Engineer: The target is the ATP synthase epsilon chain from Actinomycetota: MATPFRVDVVSPDATVWSGDAEMVVANTPEGQLGIMANHEPLMATLRTGAVVVKGADGRTAVIGVNGGFLQVVDNRVTLLTDRAEISESDDRTVAAKLAETLEADEQEHAAESASSPGGGDAERE

The starting design is an 84-residue minibinder: SSSDRASLIDRLFERLVEYLDGEDDDNPKPFLKFIKKREKKIKKKVDVDDVDDAVDEFVDKIPNLDEEIREMFKIILRVYLKVR

Predicted structure:
Amino acid sequence: MATPFRVDVVSPDATVWSGDAEMVVANTPEGQLGIMANHEPLMATLRTGAVVVKGADGRTAVIGVNGGFLQVVDNRVTLLTDRAEISESDDRTVAAKLAETLEADEQEHAAESASSPGGGDAERE
Amino acid sequence: SSSDRASLIDRLFERLVEYLDGEDDDNPKPFLKFIKKREKKIKKKVDVDDVDDAVDEFVDKIPNLDEEIREMFKIILRVYLKVR
């Protein structure tokens, strides 16, 4: 039996995931990061992508995030992100595509704010 | 709840500031106090897209932060200030 640890995944609108987990996988600028119980303290920024949480109850959550911040301390993992969406399936490719969509919306939203030509930026939503 | 999320993020802020202020900091936590004072003021005014600009302006004025740490603060503050 794997030793569980506490995980909280939080966005402004919701606690996207909260509970005991056996493993968290996330993407950092340096590569993919896997966290299990009793991991050494860590702080990292996250890339857009899928975060995979293997719950202590045997269920897997796959969460698309548009970047974020991850902290590991005292056998607890906290992940903050501006936008997140749990995949309705545990397919990582679906969550990765969701994360890319979230990032693309942010880029088009920023470009739309800087520019006002009709049609071009709107069709990329 | 939004109160629970805000409390969790507040403790996460505290831990990051403790890391930066270090164990040998002789001052009361002026960095944490400064951030909390400014974020309250910013949250009161911001209900739209200018949260990102306000956070960038605030964090960029903090002296002697590594670029990576600065990005961490920006992410944490953006999430905290948008909590509903």

How does it sit?

Analyst: Every structure and binding effect here is computed, not measured. Two binder helices lie against the target's strands. On helix 1, Ile9, Leu12 and Leu16 cover target Leu80, Phe69 and Met43, respectively. On helix 4, Met72, Ile75 and Ile76 gather around target Phe69. Both ends of the binder meet the loop carrying target Pro12.

Engineer: Arg15 rests on target Gln71 and Val73, Val83 grazes target Pro12, and Arg84 shares a backbone hydrogen bond with that proline. Before I order R15S+V83I+R84I, does it hurt binding?

Analyst: Yes, predicted binding suffers, so the start remains the working design. Ile83 leans on the proline and Arg5 gains a hydrogen bond to target Ser11's backbone, but Ser15 scarcely reaches its partners and Ile84 loses contact. Those losses probably outweigh the gains.

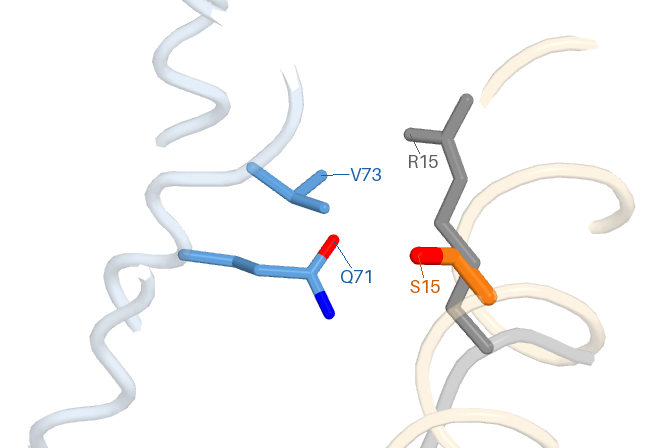
R15S beside target Gln71 and Val73, with the old side chain gray, the new one orange and target residues blue. Dashes in these pictures mark polar contacts in a single prediction; only those that persist from model to model count as bonds in the text.

Engineer: Val17, on helix 1, has no lasting target contact. Does the V17A mutant hold on more tightly?

Analyst: In the prediction, yes, and it becomes the working design. Ala17 makes no contact either, so there is no direct explanation. Alanine favors helices more than valine does, which may steady helix 1.

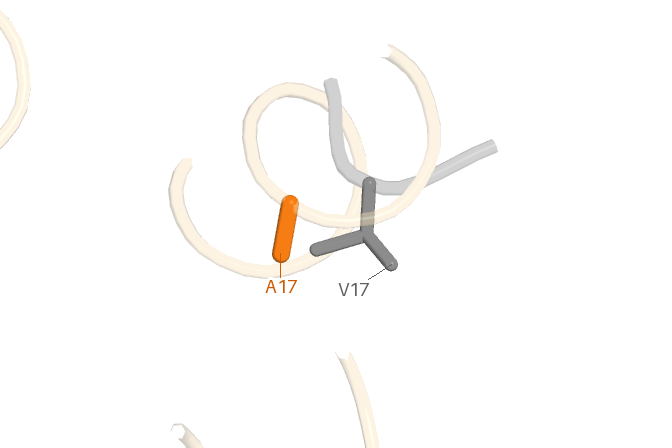
V17A, with no target residue near enough to draw.

Engineer: Arg15 now only brushes target Gln71 and Val73, loop residue Val48 is off the interface, and Arg84 bonds to target Pro12. I'm worried R15K+V48I+R84Q might wreck binding. Should I be?

Analyst: Yes, binding is predicted to worsen sharply. No reliable pose emerges, so there are no new contacts to read and no single mutation to blame.

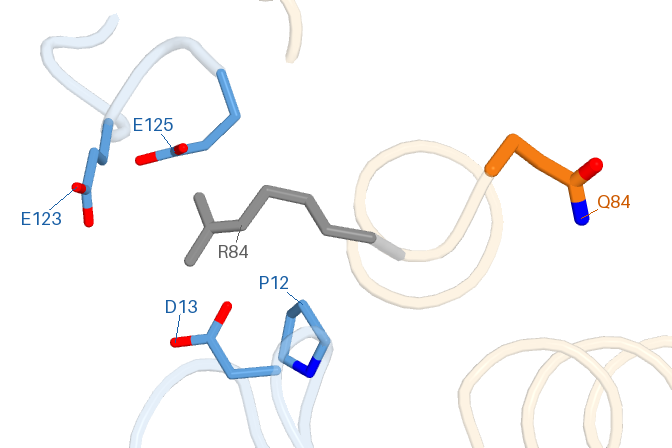
R84Q overlaid on the earlier pose, with target Pro12, Asp13, Glu123 and Glu125.

Engineer: Leu12 sits among target Phe69, Gln71, Thr78 and Leu80, Arg15 skims the patch beside it, and Tyr19 now lies on target Met43. Would L12M+R15L+Y19I make the binder better?

Analyst: Probably not; it looks far worse in the prediction, with its placement uncertain. Reshaping three positions along one helix face may spoil the fit.

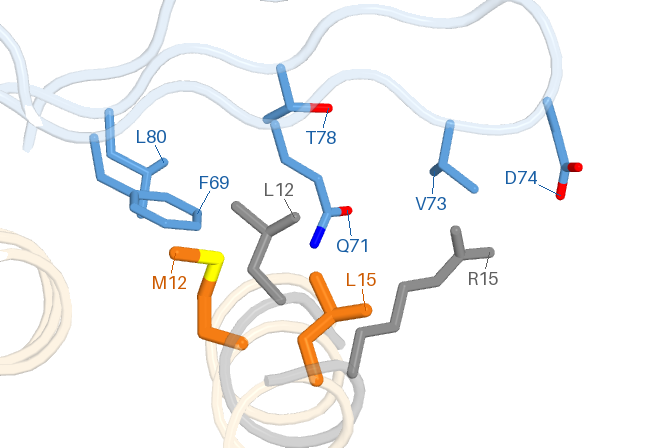
L12M and R15L overlaid on the earlier pose, with target Phe69, Gln71, Val73, Asp74, Thr78 and Leu80.

Engineer: Leu12 and Arg84 keep those contacts, and loop residue Asp50 has none. Judge L12M+D50E+R84D: does binding drop?

Analyst: Yes, predicted binding drops. Met12 keeps leucine's partners, Glu50 stays clear, and Arg15 gains a salt bridge to target Asp74. Asp84 loses the backbone bond, a plausible cause, though not an isolated one.

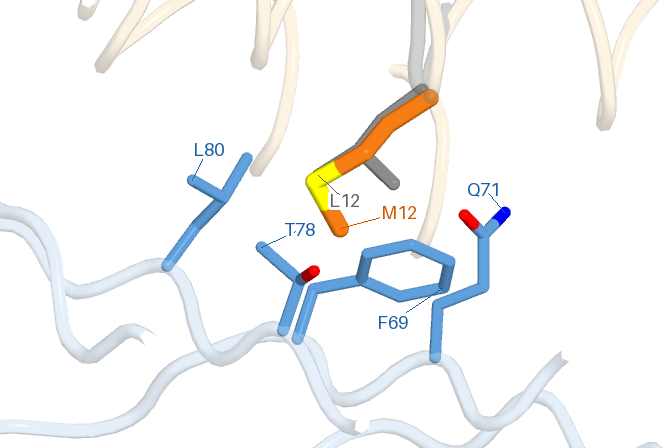
L12M among target Phe69, Gln71, Thr78 and Leu80.

Engineer: Met72 nestles against target Met43, Ala44 and Phe69. Where does M72L land relative to the working design?

Analyst: Far below it, by prediction, without a dependable pose. Leucine is also hydrophobic, so shape likely matters: flexible, unbranched methionine may fit where a branched side chain cannot.

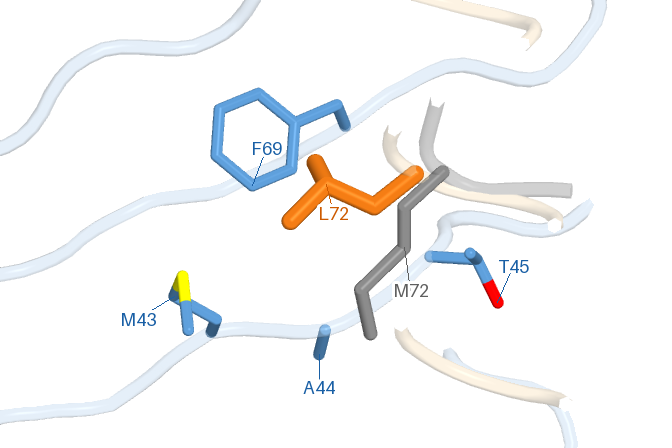
M72L with target Met43, Ala44, Thr45 and Phe69.

Engineer: Leu8 touches target Asp8 and Thr78, while Leu16 and Met72 share target Met43. Before I order L8M+L16R+M72A, does it hurt binding?

Analyst: Yes, predicted binding suffers badly, and the pose is unresolved. Arginine brings charge to a nonpolar patch and alanine removes most of methionine's packing; either could be responsible.

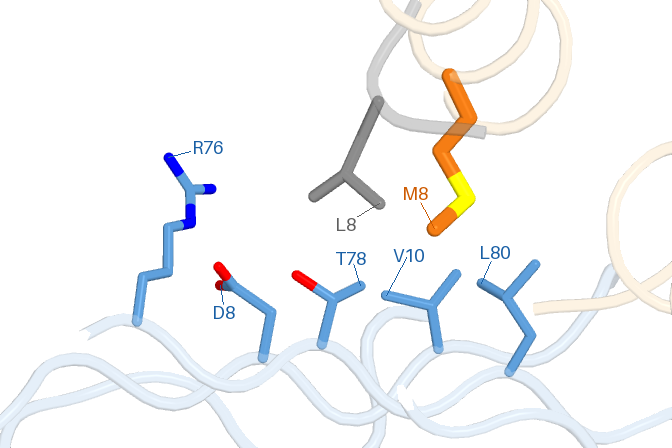
L8M overlaid on the earlier pose, with target Asp8, Val10, Arg76, Thr78 and Leu80.

Engineer: Leu16's one partner is target Met43. Does the L16M mutant grip more tightly?

Analyst: Seemingly not; its modelled grip loosens. Met16 keeps that partner, while binder Glu68 ends up near the like-charged target Glu30. That repulsion may contribute, or leucine's more compact shape may fit better.

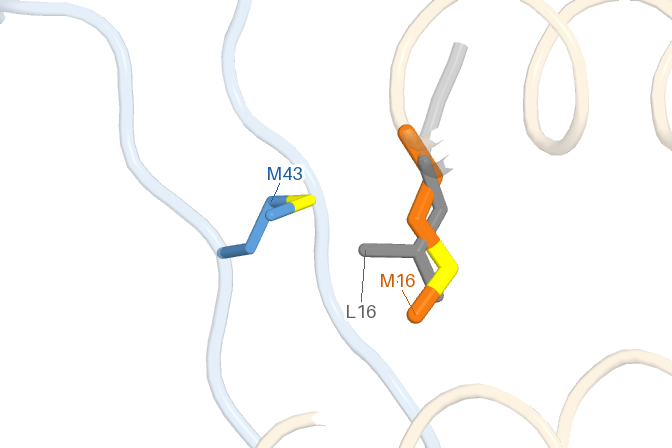
L16M beside target Met43.

Engineer: Leu12 occupies its site by target Phe69, Asp50 is free, and Asp52, on helix 3, grazes target Gly120. Should I worry about L12V+D50E+D52V?

Analyst: Yes, binding is predicted to weaken. Val12 keeps all four partners and adds a backbone hydrogen bond to target Gln71, and Arg15 pairs with target Asp74. Glu50 and Val52 make no steady contact. The contacts don't explain the decline, though valine's poor fit to helices might.

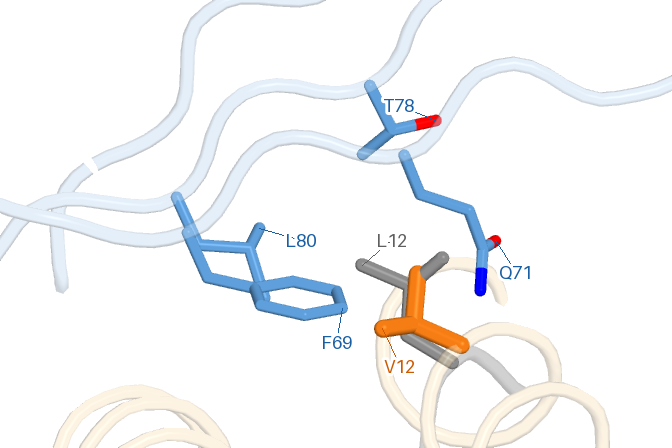
L12V among target Phe69, Gln71, Thr78 and Leu80.

Engineer: Arg84 meets target Pro12 backbone to backbone. Would R84S alone improve the binder?

Analyst: Probably not; predicted binding looks much worse. Ser84 merely brushes target Pro12 and Asp13, and the bond is gone. Arginine's side chain may help position the binder's end on this acidic target, which would fit the mutants carrying isoleucine, glutamine and aspartate there.

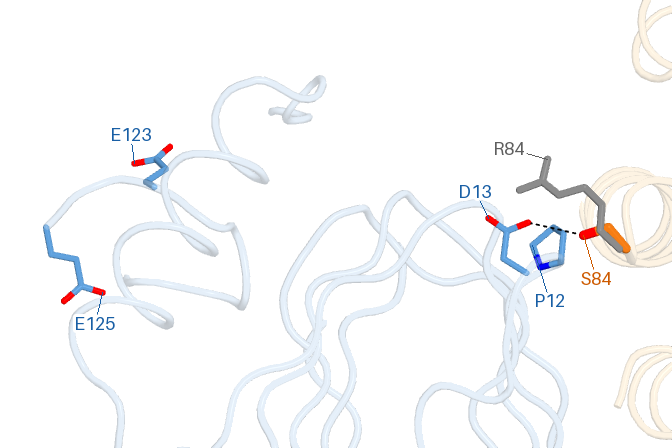
R84S with target Pro12, Asp13, Glu123 and Glu125.

Engineer: Leu16 and Tyr19 both lie on target Met43, and Asp52 skims target Gly120. Does binding drop with L16F+Y19F+D52P?

Analyst: Yes, computed binding falls. Both phenylalanines touch target Met43, Phe16 also reaches target Phe69, and Pro52 has no partner. Leu12 bonds to target Gln71 and Arg15 to target Asp74. However, Arg84 loses its bond and Arg11 nears the like-charged target Arg76, so the bulkier Phe16 may be shifting the binder.

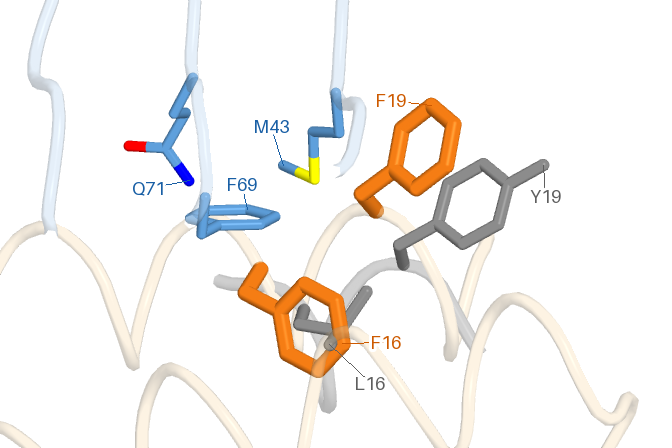
L16F and Y19F with target Met43, Phe69 and Gln71.

Engineer: Lys82 rests on target Pro12 and forms a salt bridge with target Asp82. Where does K82L land?

Analyst: Far below the working design in predicted binding, with no trustworthy pose. Leucine cannot pair with aspartate, so the charge probably helps anchor helix 4.

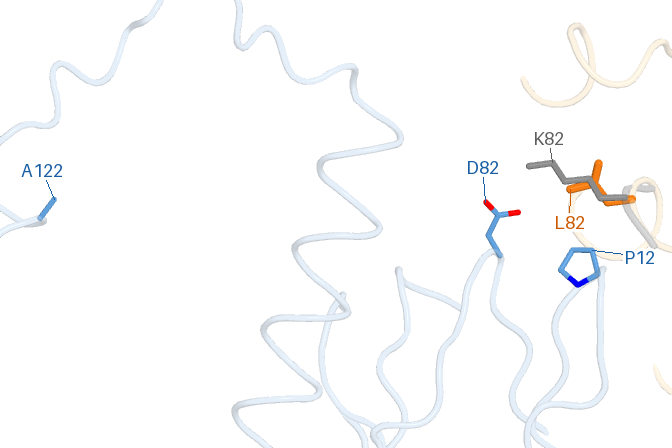
K82L with target Pro12, Asp82 and Ala122.

Engineer: Leu8 contacts target Asp8 and Thr78, Leu12 the site by target Phe69, and Tyr19 target Met43. Before I order L8I+L12A+Y19W, does it hurt binding?

Analyst: No, it is predicted to help, and this becomes the working design. Ile8 moves onto target Val10, Ala12 trades its packing for a backbone hydrogen bond to target Gln71, and Trp19 spans target Pro41 and Met43. Ile9 also gains target Val10, and Arg5 packs against target Pro12. A small residue between larger ones may let helix 1 settle closer, but the credit belongs to the trio.

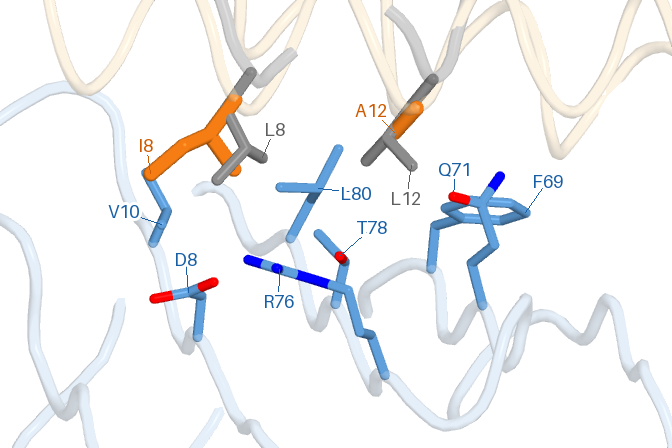
L12A and L8I with target Asp8, Val10, Phe69, Gln71, Arg76, Thr78 and Leu80.

Engineer: Arg11 has no steady partner, Leu16 touches target Met43, and Val83 grazes target Pro12. Does R11E+L16M+V83I hold on more tightly?

Analyst: Seemingly not; its predicted grip loosens greatly. Glu11 hardly reaches target Arg76, Met16 keeps its partner, and Ile83 presses on the proline. Ile9 loses target Val10, but that hardly explains so large a decline.

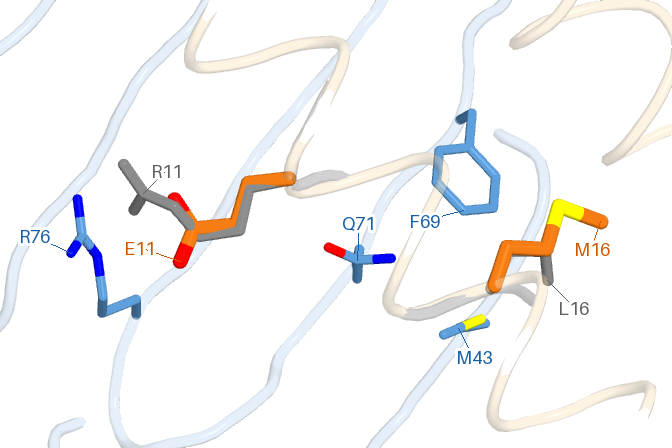
L16M and R11E with target Met43, Phe69, Gln71 and Arg76.

Engineer: Arg15 again rests on target Gln71 and Val73, Lys82 pairs with target Asp82, and Val83 skims target Pro12. Might R15N+K82R+V83I wreck binding?

Analyst: No, it seems to leave predicted binding alone, and the working design stays. Asn15 keeps both partners and hydrogen-bonds to the glutamine, while Ile83 only grazes the proline and Arg5 stops packing on it. Arg82 preserves the salt bridge, suggesting either positive side chain can serve.

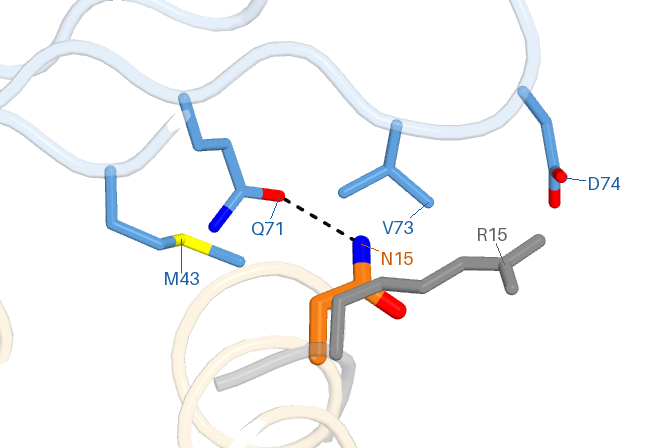
R15N with target Met43, Gln71, Val73 and Asp74.

Engineer: Leu16 still lies on target Met43, now alongside Trp19. Would L16M make this binder better?

Analyst: Probably not; the prediction is worse here too. Met16 keeps the contact, but Ile9 comes off target Val10. Leucine may seat the whole helix better.

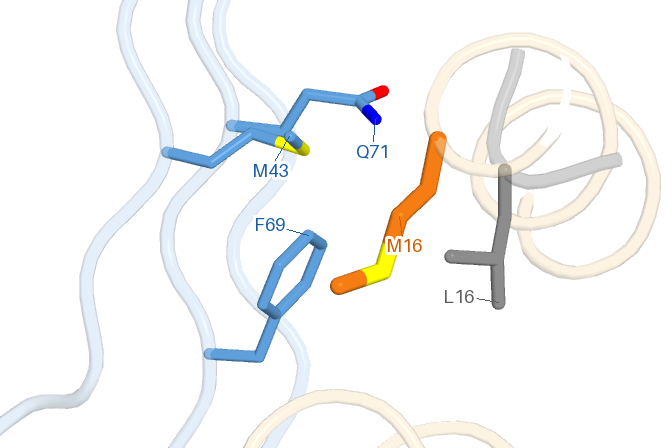
L16M with target Met43, Phe69 and Gln71.

Engineer: Arg15 covers target Gln71 and Val73, Leu16 target Met43, and Val83 just reaches target Pro12. Judge R15N+L16M+V83I: does binding drop?

Analyst: Yes, the modelled binding drops. Asn15 bonds to target Gln71, Met16 adds target Phe69, and Ile83 stays marginal. Arg5 loses packing on target Pro12 and Asp13, and Ile9 on target Val10. L16M is the likeliest cause, given how it fares alone.

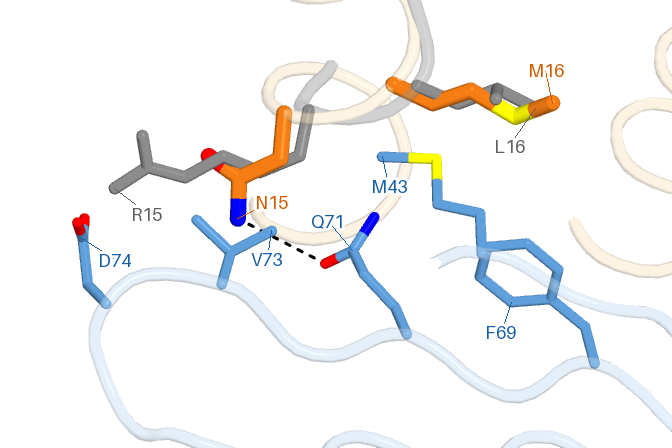
R15N and L16M with target Met43, Phe69, Gln71, Val73 and Asp74.

Engineer: Ala12 bonds to target Gln71, Trp19 covers target Pro41 and Met43, and Ile76 sits on target Phe69 and Leu80. Where does A12H+W19V+I76D land?

Analyst: Far below the working design, as predicted, with no credible pose. Histidine may crowd its site, valine gives up a broad ring, and aspartate puts charge against hydrophobic residues. Their effects can't be separated.

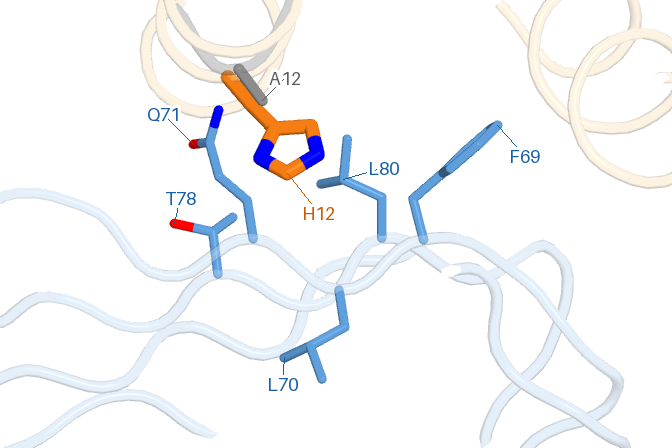
A12H with target Phe69, Leu70, Gln71, Thr78 and Leu80.

Engineer: Which design comes out best?

Analyst: The one carrying L8I+L12A+V17A+Y19W, predicted to bind far better than the start, with a confidently modelled interface: SSSDRASIIDRAFERLAEWLDGEDDDNPKPFLKFIKKREKKIKKKVDVDDVDDAVDEFVDKIPNLDEEIREMFKIILRVYLKVR

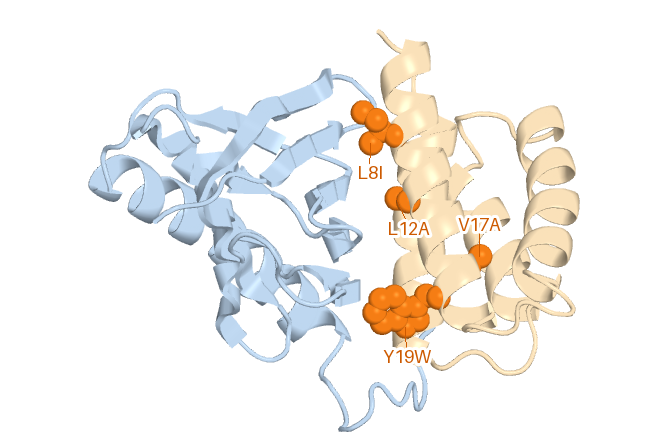
The final complex, with the target pale blue, the binder pale orange and side chains that differ from the start as orange spheres.

Engineer: What does this target want from a binder?

Analyst: The predictions favor well-shaped hydrophobic side chains over target Met43, Phe69 and Leu80. Single mutations support Met72 and Leu16, while Ile9, Ile75, Ile76 and Val79 complete the modelled packing. Along helix 1, they favor Ile8, a small Ala12 and a broad Trp19 as a set, with Ala17 away from the target.

At the edges, they favor Arg5 against the target's Pro12 loop, a positive residue at binder position 82 facing target Asp82, and Arg84, although its backbone bond is not among the final design's contacts. Binder position 15 takes arginine or, in one combination, asparagine.

They disfavor leucine at binder positions 72 and 82, methionine at 16 and, less certainly, charges on the hydrophobic patch. An added contact is not enough: several mutants gain a salt bridge and are still predicted to bind worse.